The target is a HicB-like antitoxin domain-containing protein from Lactobacillus, with this sequence: MNHKIVTYPAIFKPLENDVYVISFPDVKGAITEGQGLKDAMKMAADTLASRLYNKEKLPKSSNPKDIKTADDGSFVASVSADLTEAYRDRIDYQI

The starting design is a 92-residue minibinder: MLERVLRFIRYLERALKKRGHNFDVNFFLSIDRGAVGVEVYPSDSENPAEFQFIASSRREEGLKSLLKLVLAEEGISREDIEAIFEEIERLE

Modelled complex:
């Protein structure tokens, strides 16, 4: 079984009540939130995989050192996701 | 929760299109996280995976906050975003 693992830098923005909003400068349109850093990392990985699992061409990954953050407690961390597993863990609804 | 999400995505899609933002709105469930993701695609895209954006959260208010951020990143004005969410609130 082949696993496709991808890694991208993410910006973690702290909010009130130990909430983090996570966005990906290199992966347009992927955004999530988590309660606490451990949960936020898991939500980030899940969202990254959900955004990319069905793409033929993956976006380029930036060097985390090149990512600018606001002066609001935000920080950069690399997030890895298993695209093969995320494909199997998602239920899509058709309306 | 599923019924509420279905109404929300229909209202969001309608409100977007009413203001000239031609997007389709769908959703998915993340089983391991117990979360709802909302996907927004340009309606005329032949490859929605290339142009979609996703906001996911376990909290309805969190999901709405994230969607406002994504819509702004896509270039939708603050005025339109405010009007869209005010309209959704009136329809709910």

The site has two exposed strand edges with a helix between them. Binder strand 3 pairs with the target backbone at G29 and I31, and binder strand 1 pairs with target I91, near Y93 and I95. The target helix presents D39, M43, D46, S50 and R51, while target E33, D89 and D92 add further negative charge.

Every structure here is a prediction, and every binding outcome is inferred from those structures rather than measured. Each mutant is made from and compared with the current lead, initially the starting design. Substitutions always refer to the binder.

## Mutant 1: R33E, Q52W, R58M

Together, R33E, Q52W and R58M are predicted to impair binding. In the current lead's loops, R33 lies against target K42, M43 and D46, Q52 contacts target R51, and R58 forms a salt bridge with target D39. The mutant cannot be placed reliably on the target. Losing positive charge beside these aspartates is a plausible cause, but no substitution is isolated.

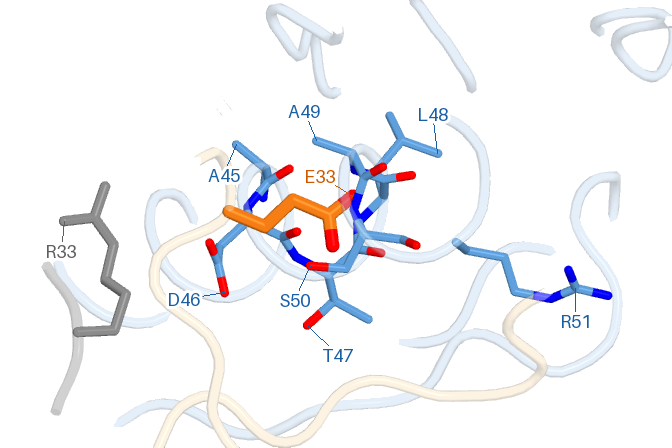
R33E overlaid on the current lead's pose near target D46 and T47, with the old side chain gray, the new one orange and target residues blue. Here and below, any dashes link polar atoms that lie close in one sampled model; the description keeps to bonds found in a majority of the models.

## Mutant 2: R58W

R58W alone is predicted to impair binding. Tryptophan cannot replace the salt bridge from this loop to target D39. The new pose is uncertain, but the result suggests that the charge pair matters.

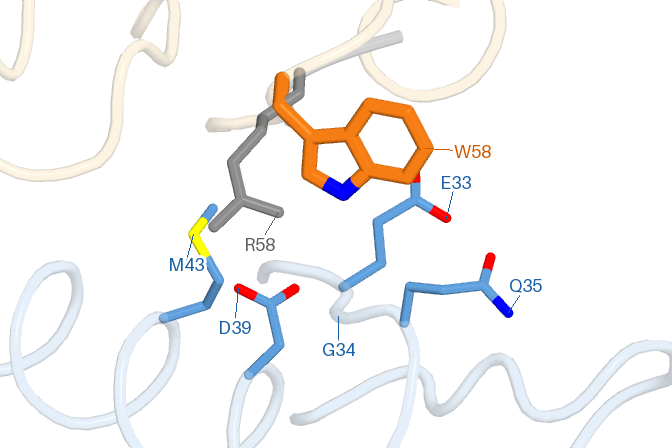
R58W with target E33, D39 and M43.

## Mutant 3: I54W

The prediction for I54W is impaired binding. Binder I54, in strand 3, makes backbone hydrogen bonds with target G29 and I31 and rests against target S50 and R51. No dependable pose emerges with tryptophan, which may be too bulky for this space.

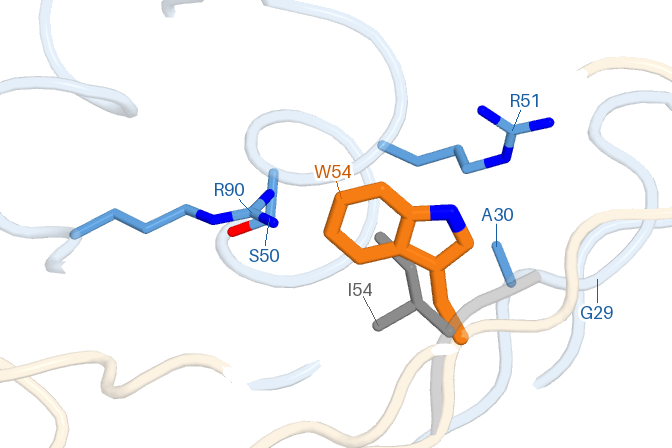
I54W with target G29, S50 and R51.

## Mutant 4: I9Y, I54L, A55K

Combining I9Y, I54L and A55K is predicted to impair binding. Beforehand, binder I9 in helix 1 touches target I95, binder I54 sits in the strand pairing, and its neighbour A55 only grazes target I31. The mutant enlarges two side chains and reshapes a third, and without a trustworthy pose their effects stay unclear.

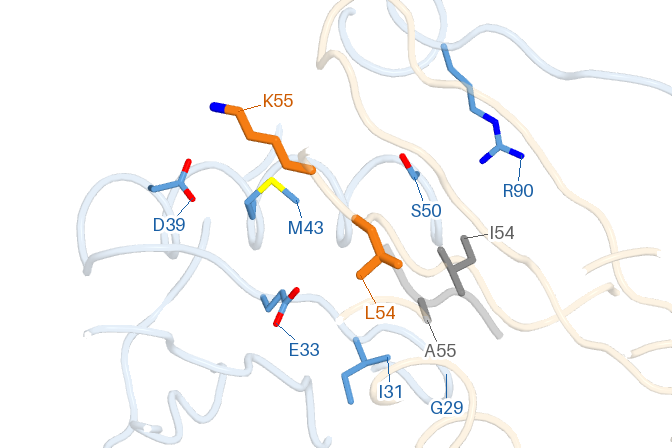
I54L and A55K overlaid on the current lead's pose, with target G29, I31, M43 and S50.

## Mutant 5: F28Q

F28Q is expected to impair binding. The phenylalanine on binder strand 1 lies against target S50, R90 and D92. Flexible, polar glutamine probably covers this patch less well than a flat ring, although its contacts cannot be assigned.

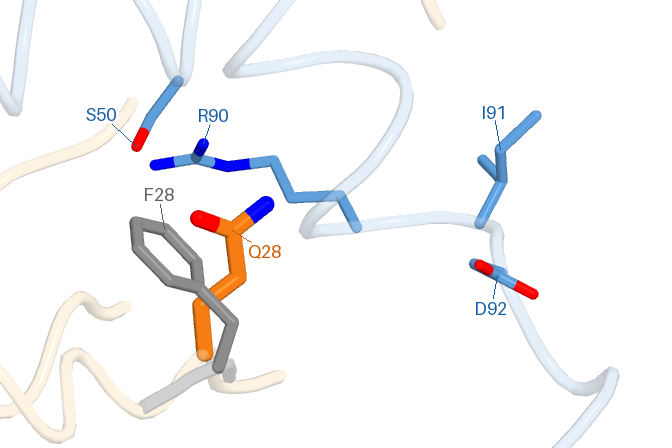
F28Q with target S50, R90 and D92.

## Mutant 6: L63F

With L63F, predicted binding is impaired. Binder L63, in helix 2, makes only glancing contact with target E33, and the mutant's placement is uncertain. The contacts do not explain this result.

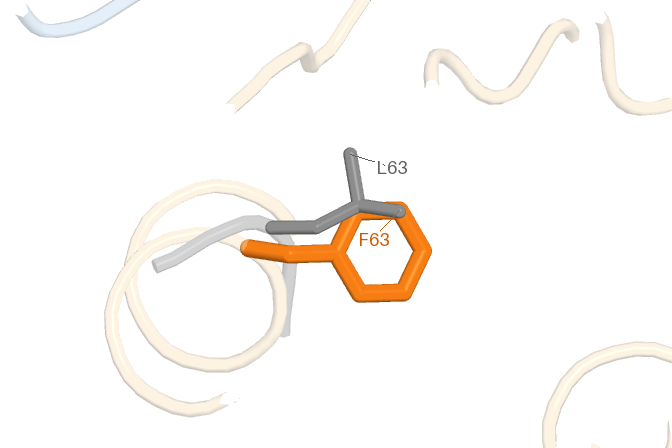
L63F, with no target residue close enough to be drawn.

## Mutant 7: F28T

F28T is predicted to impair binding. Threonine generally suits strands, but it lacks the ring that meets target S50, R90 and D92, and the mutant has no reliable pose. Both polar replacements point to a need for broad nonpolar surface here.

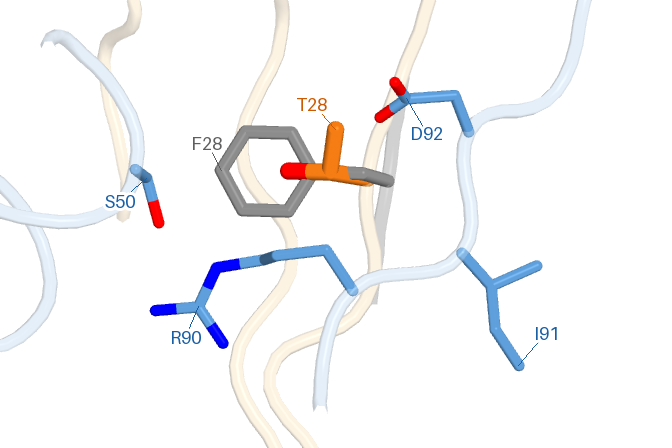
F28T with target S50, R90 and D92.

## Mutant 8: D32S

D32S is predicted to improve binding greatly. The aspartate in this binder loop makes a backbone hydrogen bond with target D89, but holds its negative charge close to target E85 and D89. Serine keeps the backbone bond and adds a side-chain hydrogen bond to target D89. The gain probably comes from exchanging repulsion for a small, neutral donor. This mutant becomes the current lead.

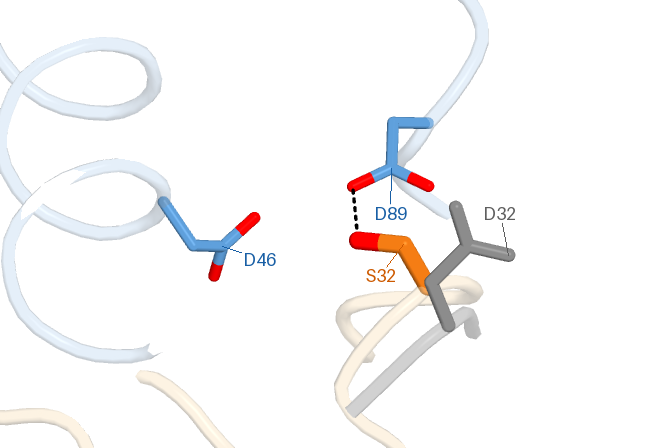
D32S with target D46 and D89.

## Mutant 9: F53S

F53S brings a large predicted improvement in binding. At this strand 3 position, both phenylalanine and serine touch target G29, while elsewhere binder V70 loses contact with target I31. A smaller residue might let the paired strands settle more easily, but the contacts do not account for the gain. The current lead now carries D32S and F53S.

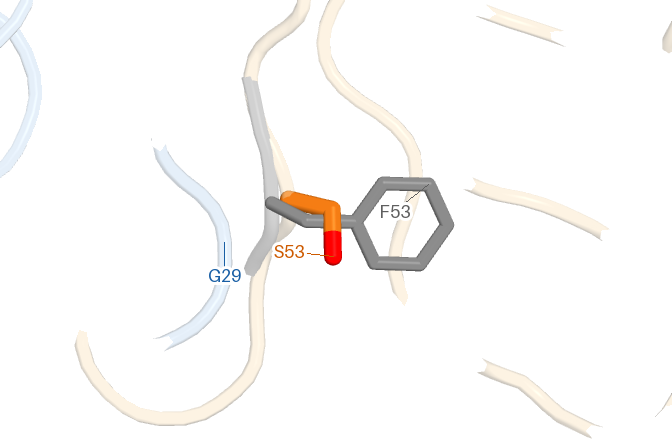
F53S with target G29.

## Mutant 10: S56K

S56K is predicted to impair binding. Lysine keeps the backbone hydrogen bonds from strand 3 to target I31 and T32. It also reaches target M43, forms a salt bridge with target D46 and hydrogen-bonds to target S50. Among other shifts, however, binder F28, E50 and Q52 lose contacts with target S50, K55 and R51, respectively. An attractive new salt bridge may thus be outweighed by losses elsewhere.

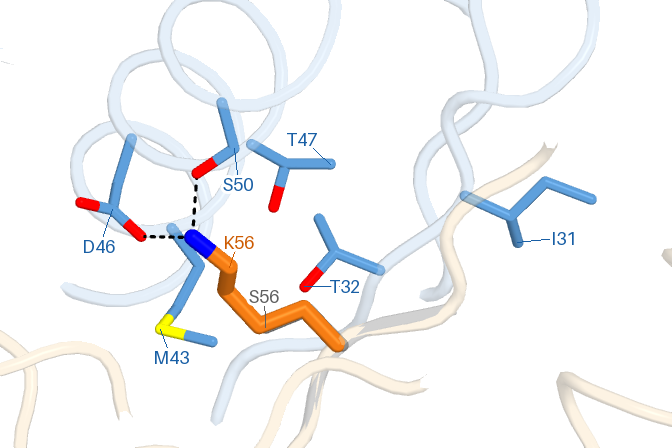
S56K with target M43, D46 and S50.

## Mutant 11: I54Y

I54Y is predicted to impair binding severely. The backbone pairing survives, and tyrosine touches target T47 and hydrogen-bonds to target S50, but it gives up isoleucine's contact with target R51. Binder E50 and Q52 also lose interactions with that arginine. As with tryptophan, a large ring seems to fit poorly against the target helix.

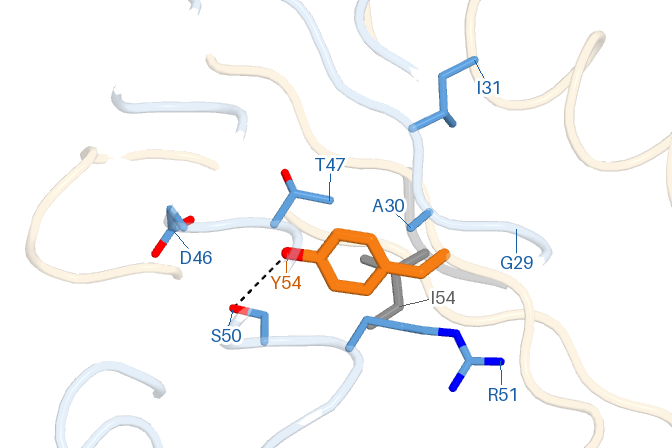
I54Y with target T47, S50 and R51.

## Mutant 12: A55D

A55D sharply impairs predicted binding. The alanine in strand 3 just brushes target I31, and the mutant cannot be positioned with confidence. Aspartate is a poor strand former and is costly to bury, and either property could contribute.

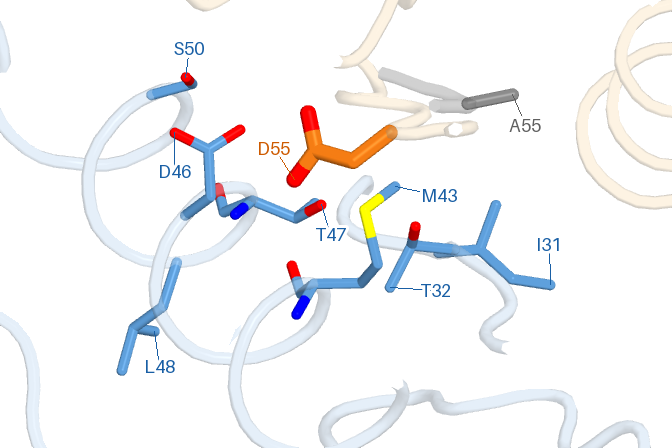
A55D overlaid on the current lead's pose, with target I31, T32 and D46.

## Mutant 13: A55L

For A55L, the prediction is greatly impaired binding. Alanine's marginal contact with target I31 again gives way to an uncertain pose. Since leucine is uncharged, lack of room is the simpler inference, consistent also with aspartate and with the lysine in mutant 4.

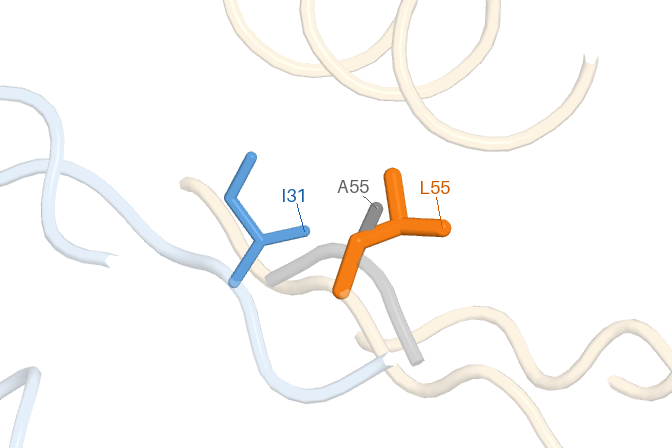
A55L with target I31.

## Mutant 14: S56H

S56H is expected to impair binding strongly. Histidine retains serine's backbone bonds, lies against target M43, D46 and T47, and hydrogen-bonds to the last. Further contacts appear elsewhere, including a salt bridge from binder R33 to target D46. These gains leave the outcome unexplained: more contacts need not make a better design.

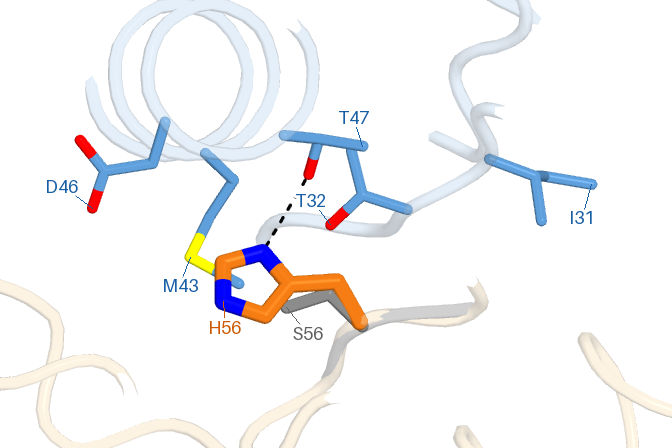
S56H with target M43, D46 and T47.

## Mutant 15: L2Y, E50L, S57T

As a set, L2Y, E50L and S57T are predicted to impair binding greatly. In helix 1, tyrosine fails to hold leucine's contact with target Y93. In the loop, E50L loses a salt bridge with target K55 and a backbone hydrogen bond with target R51. In strand 3, threonine loses serine's hydrogen bond to target E33. Any of these losses could contribute, and contacts gained elsewhere apparently do not compensate.

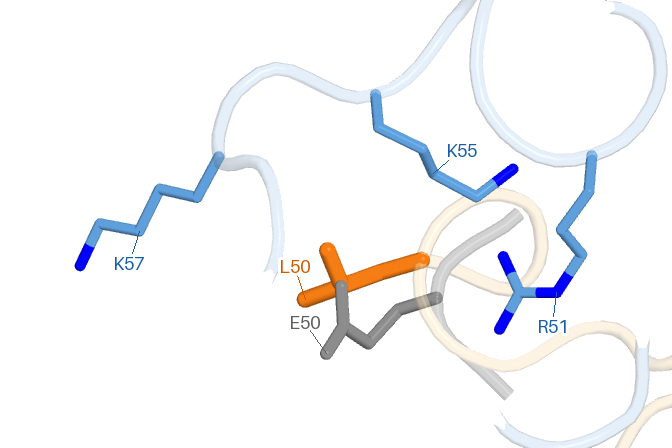
E50L with target R51, K55 and K57.

## Mutant 16: L29M

L29M is predicted to impair binding. In strand 1, methionine keeps both the backbone pairing with target I91 and the contact with target Y93. Its greater flexibility may carry a cost, but the contacts show no clear cause.

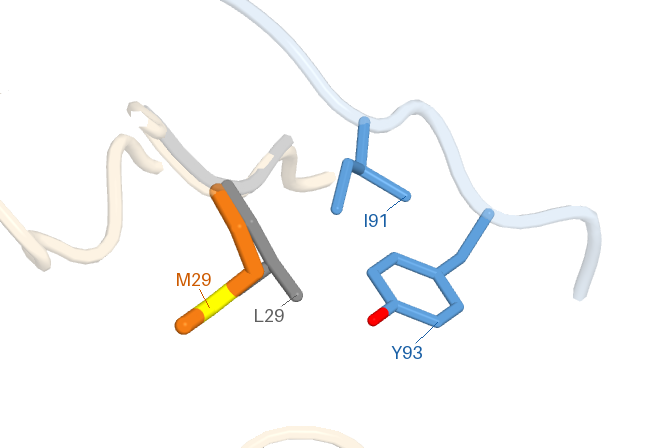
L29M with target I91 and Y93.

## Mutant 17: I9A, F27V, S56K

Together, I9A, F27V and S56K are predicted to improve binding. Binder A9 still touches target I95. Where binder F27 leans on target Y93, V27 pairs with that residue's backbone and touches target I95. Nearby, binder L6, E13 and N26 gain contacts with target Y93, I95 and D92, respectively, although binder L29 loses target Y93. Binder K56 again adds contacts with target M43, D46 and S50.

The smaller side chains may let the target's C-terminal segment lie closer along strand 1. Because S56K alone is unfavorable, the gain appears to need I9A, F27V or both, and whether lysine helps in their company is unknown. All three substitutions are carried forward.

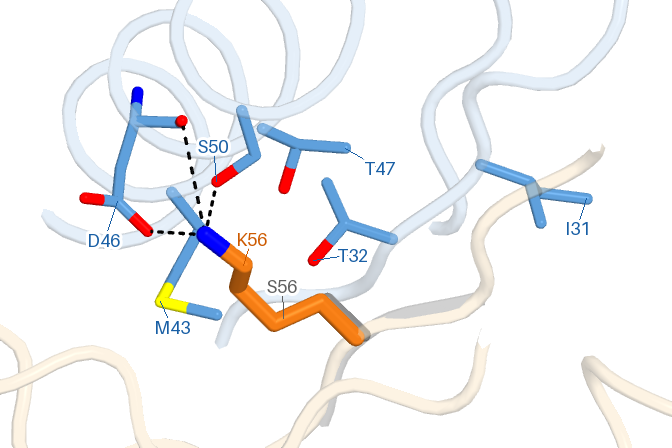
S56K with target I31, M43, D46 and S50.

## The resulting design

Mutant 17 is the best design overall, with predicted binding greatly improved over the start. It carries I9A, F27V, D32S, F53S and S56K.

Its sequence is: MLERVLRFARYLERALKKRGHNFDVNVFLSISRGAVGVEVYPSDSENPAEFQSIAKSRREEGLKSLLKLVLAEEGISREDIEAIFEEIERLE

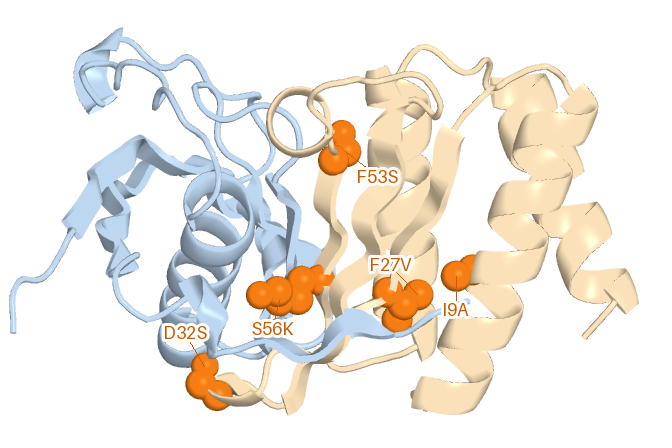
The whole final complex, with the target pale blue, the binder pale orange and side chains that differ from the start as orange spheres.

## What this target wants

The predictions favor a binder that pairs with both target strand edges: binder positions 27, 29 and 31 with target Y93, I91 and D89, and binder positions 54 and 56 with target G29 and I31. Along the binder's strands, they prefer phenylalanine at 28, leucine at 29, isoleucine at 54 and alanine at 55. The largest predicted gains come from serine at binder position 32, beside acidic target D89, and serine at 53, against target G29. Smaller side chains at binder positions 9 and 27 with lysine at 56 are supported only as a set.

Around this core, the favored designs keep complementary polar pairs: binder R58 with target D39, binder E50 with target K55, and binder S57 and R59 with target E33. Of these, only R58 is changed in isolation. On the binder, the predictions argue against negative charge at 32, polar replacements at 28, aromatic rings at 53, 54, 56, 58 or 63, and side chains larger than alanine at 55.